What makes one valine stand out on this target? It lies on a strand, greasy and exposed, in a neighborhood crowded with positively charged arginines. A binder here has to satisfy both characters at once.

The target is ribosome-binding factor A from Legionellales, possibly a single domain of it: MSSSSKRVRRMADLIQREVSLILRQHVVDPRLQQLVITLVEMSPDLKSARILFTVPDAEMVDDVMQALTKASGFMRSQMAKTAELRYVPKLFFQYDAQLLQAERLSNLIDQVAPSAEQ

The starting binder is a 64-residue minibinder: MSAKRRRNLKRMIKHQALAAAQDIKDYEEESDDDDDEEDLRDLQRRVQFPMDNIAFILSLLAAN

Computed backbone of the complex, before any changes:
Amino acid sequence: MSSSSKRVRRMADLIQREVSLILRQHVVDPRLQQLVITLVEMSPDLKSARILFTVPDAEMVDDVMQALTKASGFMRSQMAKTAELRYVPKLFFQYDAQLLQAERLSNLIDQVAPSAEQ
Amino acid sequence: MSAKRRRNLKRMIKHQALAAAQDIKDYEEESDDDDDEEDLRDLQRRVQFPMDNIAFILSLLAAN
Repeated sequence: MSSSSKRVRRMADLIQREVSLILRQHVVDPRLQQLVITLVEMSPDLKSARILFTVPDAEMVDDVMQALTKASGFMRSQMAKTAELRYVPKLFFQYDAQLLQAERLSNLIDQVAPSAEQ
Repeated sequence: MSAKRRRNLKRMIKHQALAAAQDIKDYEEESDDDDDEEDLRDLQRRVQFPMDNIAFILSLLAAN
């Protein structure tokens, strides 16, 4: 494992923990009280972070995205105070549809291969 | 709580458990050499995150 790859991974872990902590402890928006941060992917230059999240109900996703966009500046300000970061990355939030995609693929497989039961 | 929401919360738990298992698998693939104490602490911290998520999701299930 190269040291630059290890550093990017450690930064992703740090951002993941810090964003989750801020959302739990410092953000009061009710739309953001049930989301779960699932993964953070850092750019190689450490200047941007793609933050994947999921929520209990898919119907919440649009409202949660709007709330996250609104809260992004506050979250970056909080990270500047609490994390030892030379540069606070830009935050790009994305809905993690992995569970939904797995369910859709399972349903499609059942539709295509019902004869597997025959 | 709706049946759909309950199913989704359970799937979220499964996804986090699989993420923790993947972290361990990645560590095992890197551990041909003797384990470094720092590497084991890194693994512990990395796995702790999905475990904390599971605890949180369980609290959402228990609220209803």

That valine is target V36. In the starting model, binder helix 2 lays N53, F56 and I57 against it, while acidic E38, D39 and D42 pair with target K6 and R10. Helix 1 covers the loop around target P56 and D57. Every structure and every outcome below is a structure prediction model's opinion of the interface, computed and not measured in a lab.

Each step is compared with the baseline, the best design so far. Only a mutation that scores above the baseline is carried forward.

### Step 1: N53L with L60M

What happens when two helix 2 positions change together, N53L and L60M?

Prediction: the pair scores far below the baseline, which stands. In the baseline, the N53 side chain hydrogen-bonds to the backbone of target I37 and rests on V36, while L60 covers target Q34. The variant has no reliably placed interface to compare. Leucine cannot make N53's hydrogen bond, a plausible factor, though the two mutations are not separated.

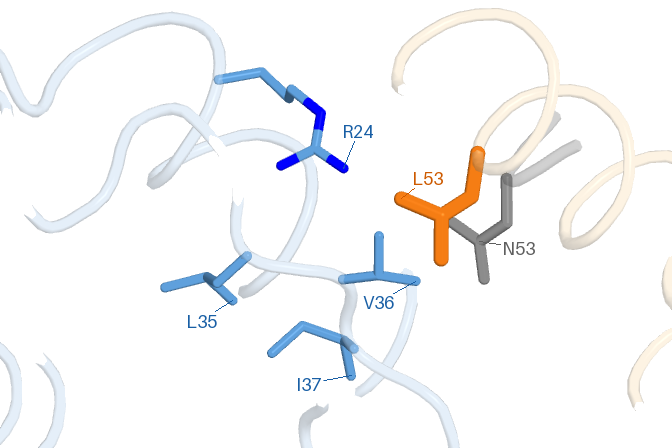
Binder N53L, with the old side chain in gray, the new one in orange and target residues R24, L35, V36 and I37 in blue. In every panel, a dashed line is a polar contact in that particular model; the discussion ignores those that don't recur across predictions.

### Step 2: D39Y with L60Q

What if helix 2 takes D39Y and L60Q at once?

Prediction: the effect is strongly negative, and the baseline is kept. D39 forms a salt bridge with target K6, and L60 packs against target Q34. The model cannot settle on a pose for the variant, so its contacts are unknown. Tyrosine lacks the negative charge that suits K6, which may contribute, but L60Q could matter as much.

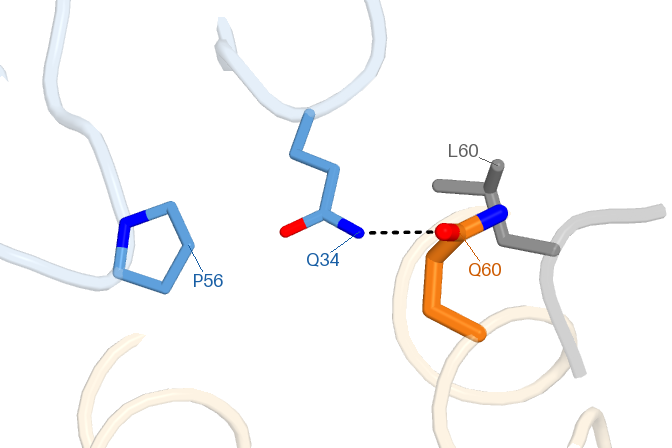
Binder L60Q beside target residues Q34 and P56.

### Step 3: D34E

Does D34E, in the loop between the helices, change anything?

Prediction: it scores level with the baseline, so the mutation is not carried forward. Neither side chain holds a steady contact with the target. Both are acidic, and the extra length of glutamate probably has nothing to reach.

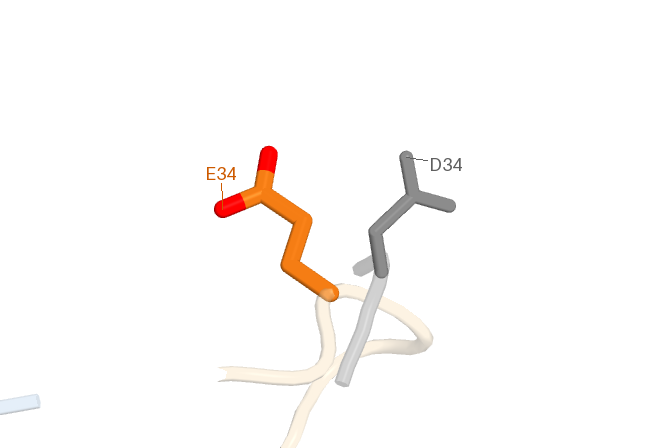
Binder D34E, with no target residue close enough to be drawn.

### Step 4: N53S with F56E

How does helix 2 fare with N53S and F56E together?

Prediction: far below the baseline, which remains in place. N53 holds the backbone of target I37 and touches V36; F56 packs on target R24, Q34 and V36. No dependable pose emerges for the variant. A charged glutamate is likely a poor replacement for phenylalanine beside nonpolar V36, but the pair does not reveal which mutation costs more.

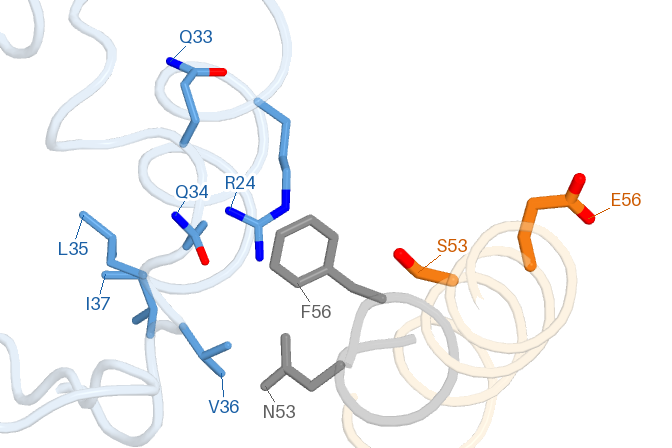
Binder F56E and N53S near target residues R24, Q33, Q34, L35, V36 and I37.

### Step 5: N53H with F56E

And if position 53 becomes histidine instead, N53H alongside F56E?

Prediction: the effect is again strongly negative, and nothing is carried forward. The same baseline contacts are at stake: N53 with target V36 and I37, F56 with R24, Q34 and V36. Once more the variant's placement is too uncertain to read. The charge of F56E is a shared suspect with step 4, not a proven cause.

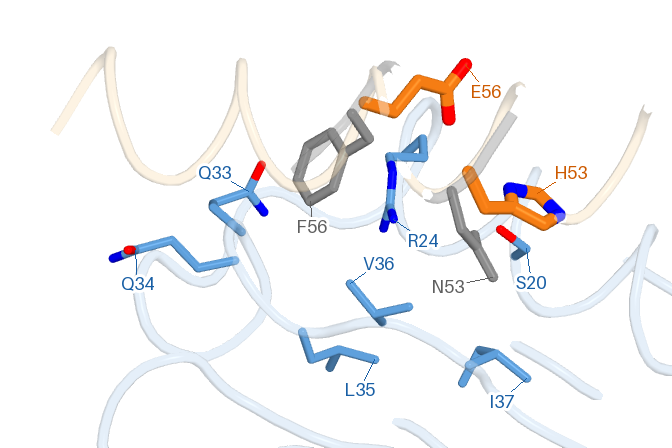
Binder F56E and N53H near target residues S20, R24, Q33, Q34, L35, V36 and I37.

### Step 6: E38S with I57L

What does the model make of E38S and I57L, both on helix 2?

Prediction: the pair scores below the baseline, which is unchanged. E38's salt bridge with target R10 becomes a hydrogen bond from S38 to the same arginine. L57 still packs on target V36, as I57 did. Swapping a charged partner for a neutral one probably weakens the hold on R10, although I57L may also play a part.

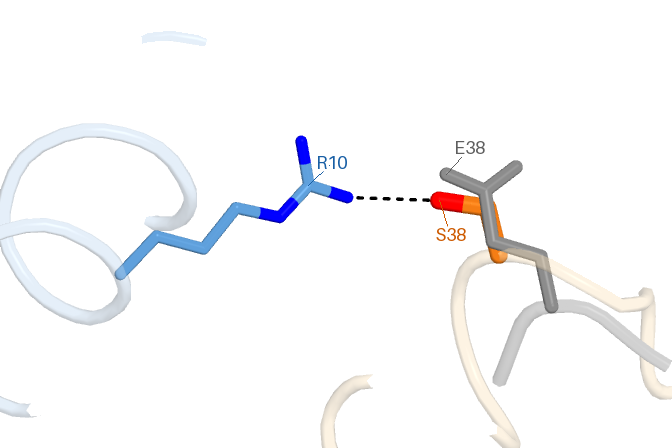
Binder E38S facing target residue R10.

### Step 7: F56Y with L60W

Can larger or more polar aromatics serve here, with F56Y and L60W together?

Prediction: the effect is negative, and the baseline stays. Y56 keeps its packing on target R24 and gains a side-chain hydrogen bond to the backbone of Q33, but no longer packs on Q34 or V36. W60 spreads over target Q34, L35, V36 and P56, where L60 touched only Q34. More contact does not bring a better score, and the contacts alone do not say why.

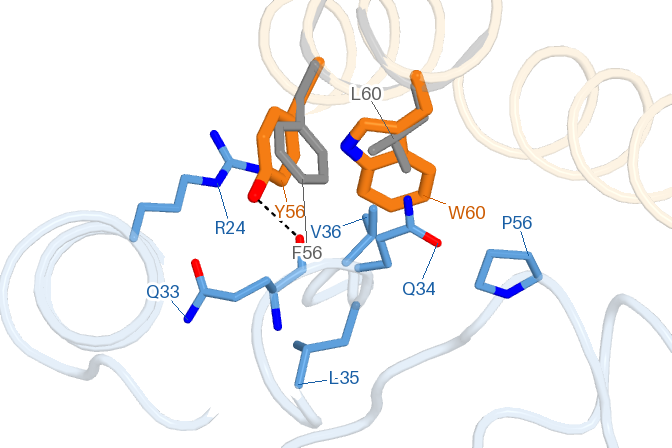
Binder F56Y and L60W near target residues R24, Q33, Q34, L35, V36 and P56.

### Step 8: L60V

What does L60V do by itself, near the end of helix 2?

Prediction: it scores below the baseline and is not kept. V60 still packs on target Q34, and binder N8 even gains packing on target P56. The contacts therefore do not explain the drop; valine's smaller side chain may simply fill the space less well.

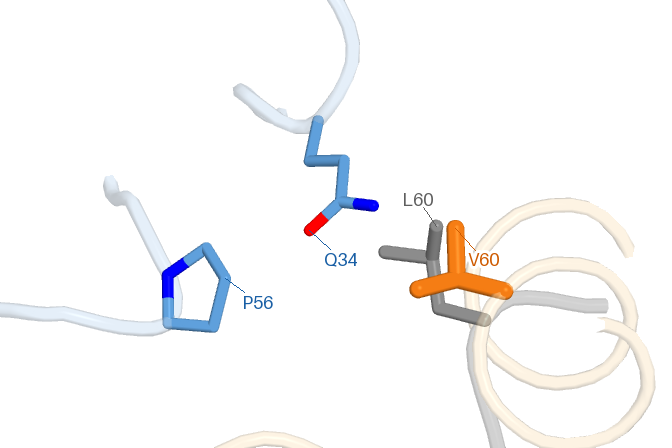
Binder L60V beside target residues Q34 and P56.

### Step 9: E30N

Does it matter if the acidic residue at position 30 on helix 1 is neutralized, E30N?

Prediction: hardly; the variant is on a par with the baseline, which is retained. E30 forms a salt bridge with target R9, and N30 makes no steady contact. The model seems to give that charge pair little weight.

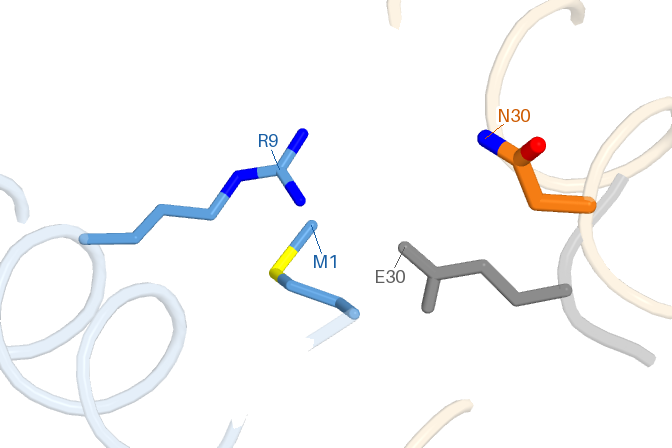
Binder E30N near target residues M1 and R9.

### Step 10: N53K

What does position 53 say when it changes alone, N53K?

Prediction: the score falls far below the baseline, which holds. With no other mutation present, the loss belongs to this position. N53 packs on target V36 and hydrogen-bonds to the backbone of I37; with K53, the model finds no pose it trusts. Lysine's longer, positively charged side chain is probably unwelcome close to target R24.

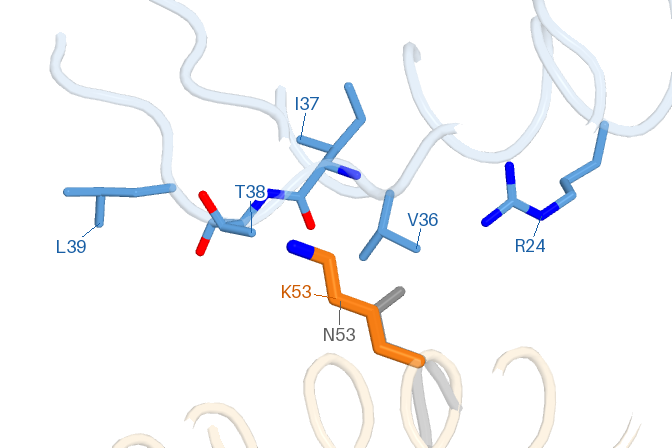
Binder N53K near target residues R24, V36, I37, T38 and L39.

### Step 11: F49L with F56I

Can helix 2 trade two aromatics for aliphatics, F49L and F56I?

Prediction: the pair ranks about equal to the baseline, so it is not adopted. L49 keeps target Q16 and R17, loses S20 and I37, and gains D13. I56 keeps R24 but loses Q34 and V36. Elsewhere, binder R11 lets go of target E103. Both replacements remain nonpolar, which may be why the predicted cost is so small.

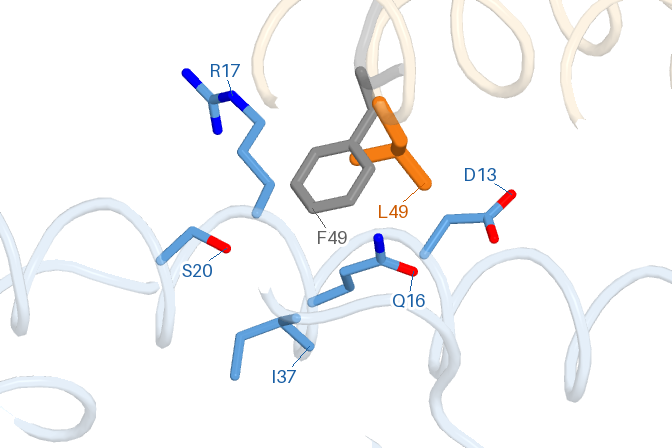
Binder F49L near target residues D13, Q16, R17, S20 and I37.

### Step 12: N8S with E38Y

What if each helix takes one mutation, N8S on helix 1 and E38Y on helix 2?

Prediction: the effect is negative, and the baseline stands. S8 preserves the side-chain hydrogen bond to the backbone of target P56. Y38 has no steady contact, where E38 had a salt bridge with target R10. Salt bridges from binder R11, D39 and D42 also disappear. Tyrosine offers no negative charge to R10, a likely part of the loss, though N8S is not ruled out.

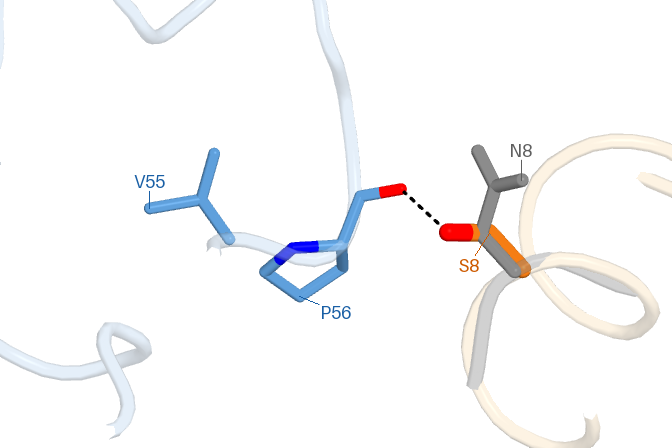
Binder N8S near target residues V55 and P56.

### Step 13: R5N with I57L

How does the binder respond to R5N on helix 1 and I57L on helix 2?

Prediction: it scores below the baseline, which is unchanged. R5 has a hydrogen bond to target Q34, a salt bridge with D57, and packing on P56 and D57. N5 retains only the packing on D57. L57 still covers V36, while binder H15 loses target L99. Asparagine's short, polar side chain probably covers the loop poorly, but I57L shares the uncertainty.

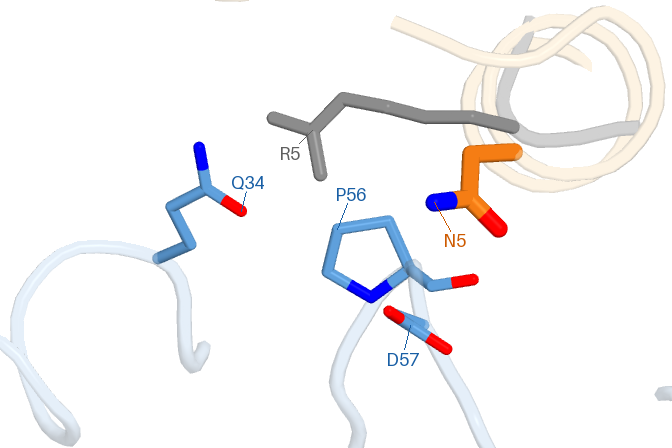
Binder R5N near target residues Q34, P56 and D57.

### Step 14: F56Y

What does F56Y do without a companion mutation?

Prediction: the effect is negative, and F56 stays in the baseline. Y56 packs on target R24 and Q33 and hydrogen-bonds to the backbone of Q33, but gives up Q34 and V36. Binder R46 also loses its salt bridge with target D13. The added polarity of tyrosine is a plausible drawback in this mostly nonpolar spot.

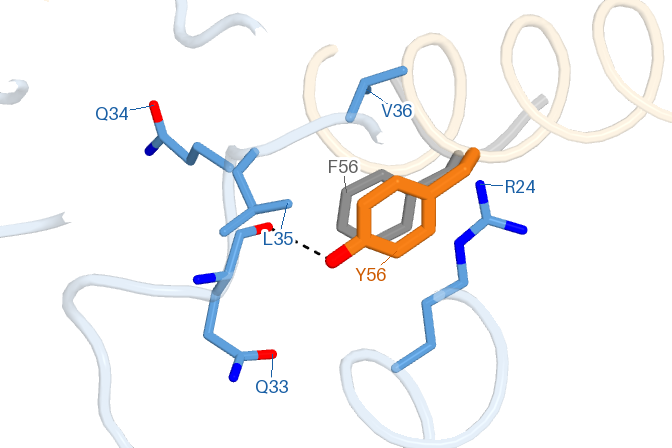
Binder F56Y near target residues R24, Q33, Q34, L35 and V36.

### Step 15: R5I

And if the arginine at position 5 becomes a greasy residue, R5I?

Prediction: the variant scores above the baseline and becomes the new one. I5 gives up R5's hydrogen bond to target Q34 and salt bridge with D57, yet keeps packing on P56 and D57. Binder N8 adds packing on target P56 and L99. Nonpolar bulk appears to suit this loop better than charge does.

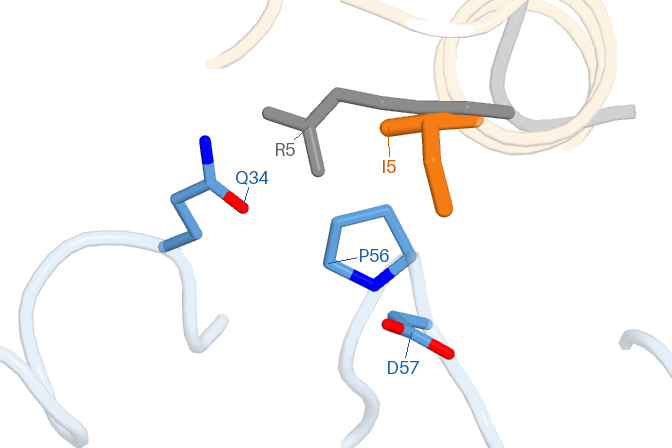
Binder R5I near target residues Q34, P56 and D57.

### Step 16: Q16E with P50R

Now with I5 in place, what do Q16E on helix 1 and P50R on helix 2 do together?

Prediction: the effect is positive, and both mutations join the baseline. E16, like Q16, only grazes target T38. P50 touches nothing, whereas the R50 side chain hydrogen-bonds to the backbone of T38. Helix 1 shifts its packing too: N8 moves from target L99 to L100, and R11 and M12 leave L99. The new hydrogen bond is a likely help, but the pair's gain cannot be assigned to P50R alone.

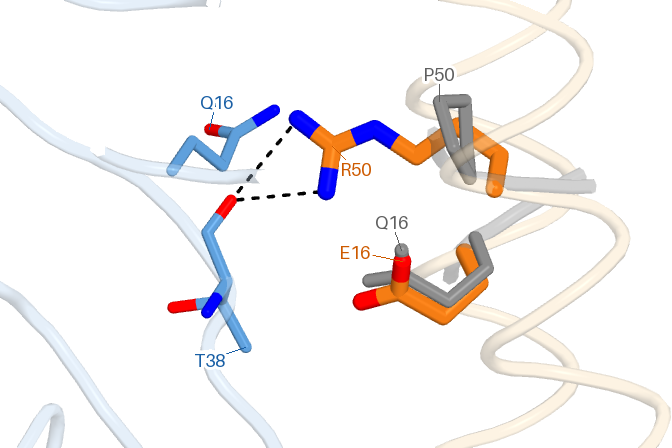
Binder P50R and Q16E near target residues Q16 and T38.

### Step 17: L18Q

Does L18Q on helix 1 alter the picture?

Prediction: the score is essentially the same as the baseline's, so L18 stays. Neither side chain has a steady target contact. Binder N8 loses target L100 and D39 loses its salt bridge with R10, but these shifts barely register. Position 18 probably lies too far from the target to matter much.

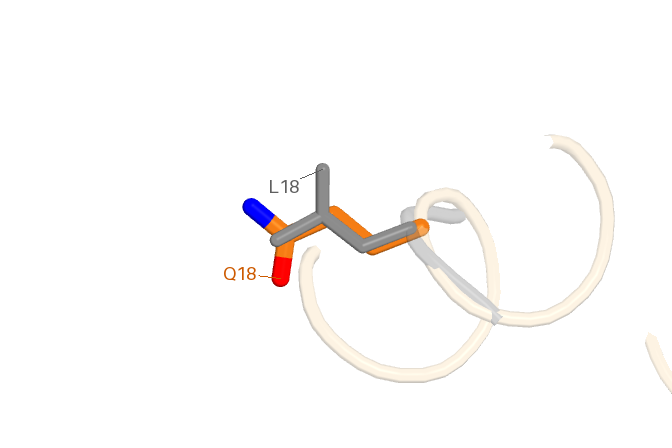
Binder L18Q, with no target residue close enough to be drawn.

### Step 18: K14R

What about a like-for-like charge swap on helix 1, K14R?

Prediction: no real difference from the baseline, and K14 is kept. Neither residue holds the target steadily, though binder R11 gains packing on target E103. The positive charge is conserved, which fits the flat result.

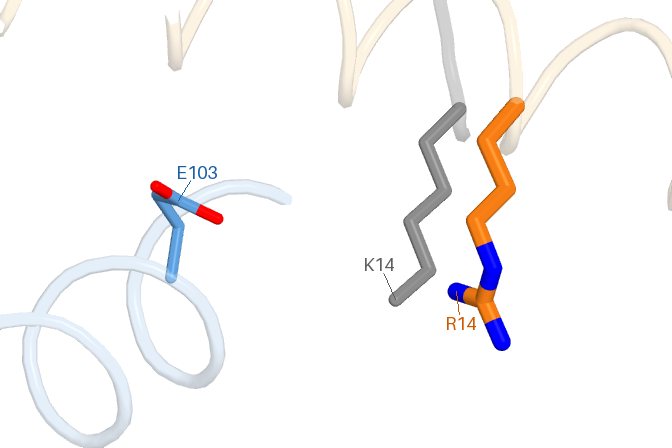
Binder K14R near target residue E103.

### Which design comes out on top?

The best design is the baseline set at step 16, carrying R5I, Q16E and P50R. It is predicted to rank far above the start, with a confident modelled interface: MSAKIRRNLKRMIKHEALAAAQDIKDYEEESDDDDDEEDLRDLQRRVQFRMDNIAFILSLLAAN

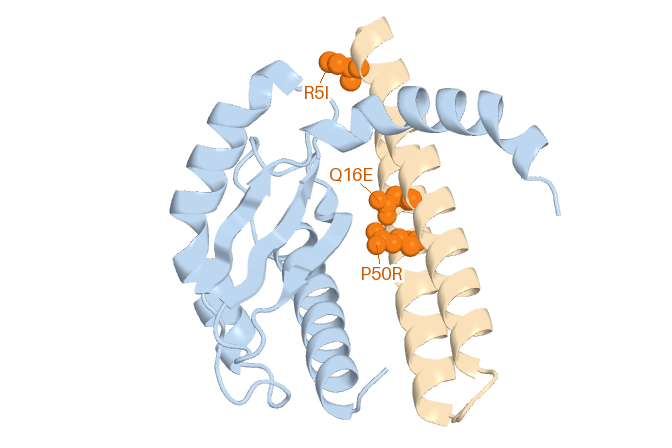
The whole final complex, with the target in pale blue, the binder in pale orange and the side chains that differ from the start as orange spheres.

### What does this target want from a binder?

The predictions favor a nonpolar helix 2 face against target V36, with one precise polar contact within it. Position 53 wants asparagine: lysine alone is strongly disfavored, and leucine, serine and histidine all fail in pairs. Position 56 wants a nonpolar side chain. Tyrosine scores lower even alone, glutamate appears only in failing pairs, and isoleucine holds level alongside F49L. Position 60 favors leucine over valine; methionine, glutamine and tryptophan also do poorly, but only in company.

Near target P56 and D57, position 5 favors isoleucine over arginine, while asparagine falls short in a pair. Arginine at position 50 can reach the backbone of target T38, and is favored together with Q16E.

Toward target K6 and R10, acidic side chains at 38 and 39 look worth keeping, though they were changed only in pairs. D42 also pairs with R10 but was never mutated. Not every charge counts: E30 can lose its own at little predicted cost. Positions 14, 18 and 34 tolerate the swaps tried.

What to avoid, then, is lysine at 53, added polarity at 56, and the assumption that more contacts always mean a better score.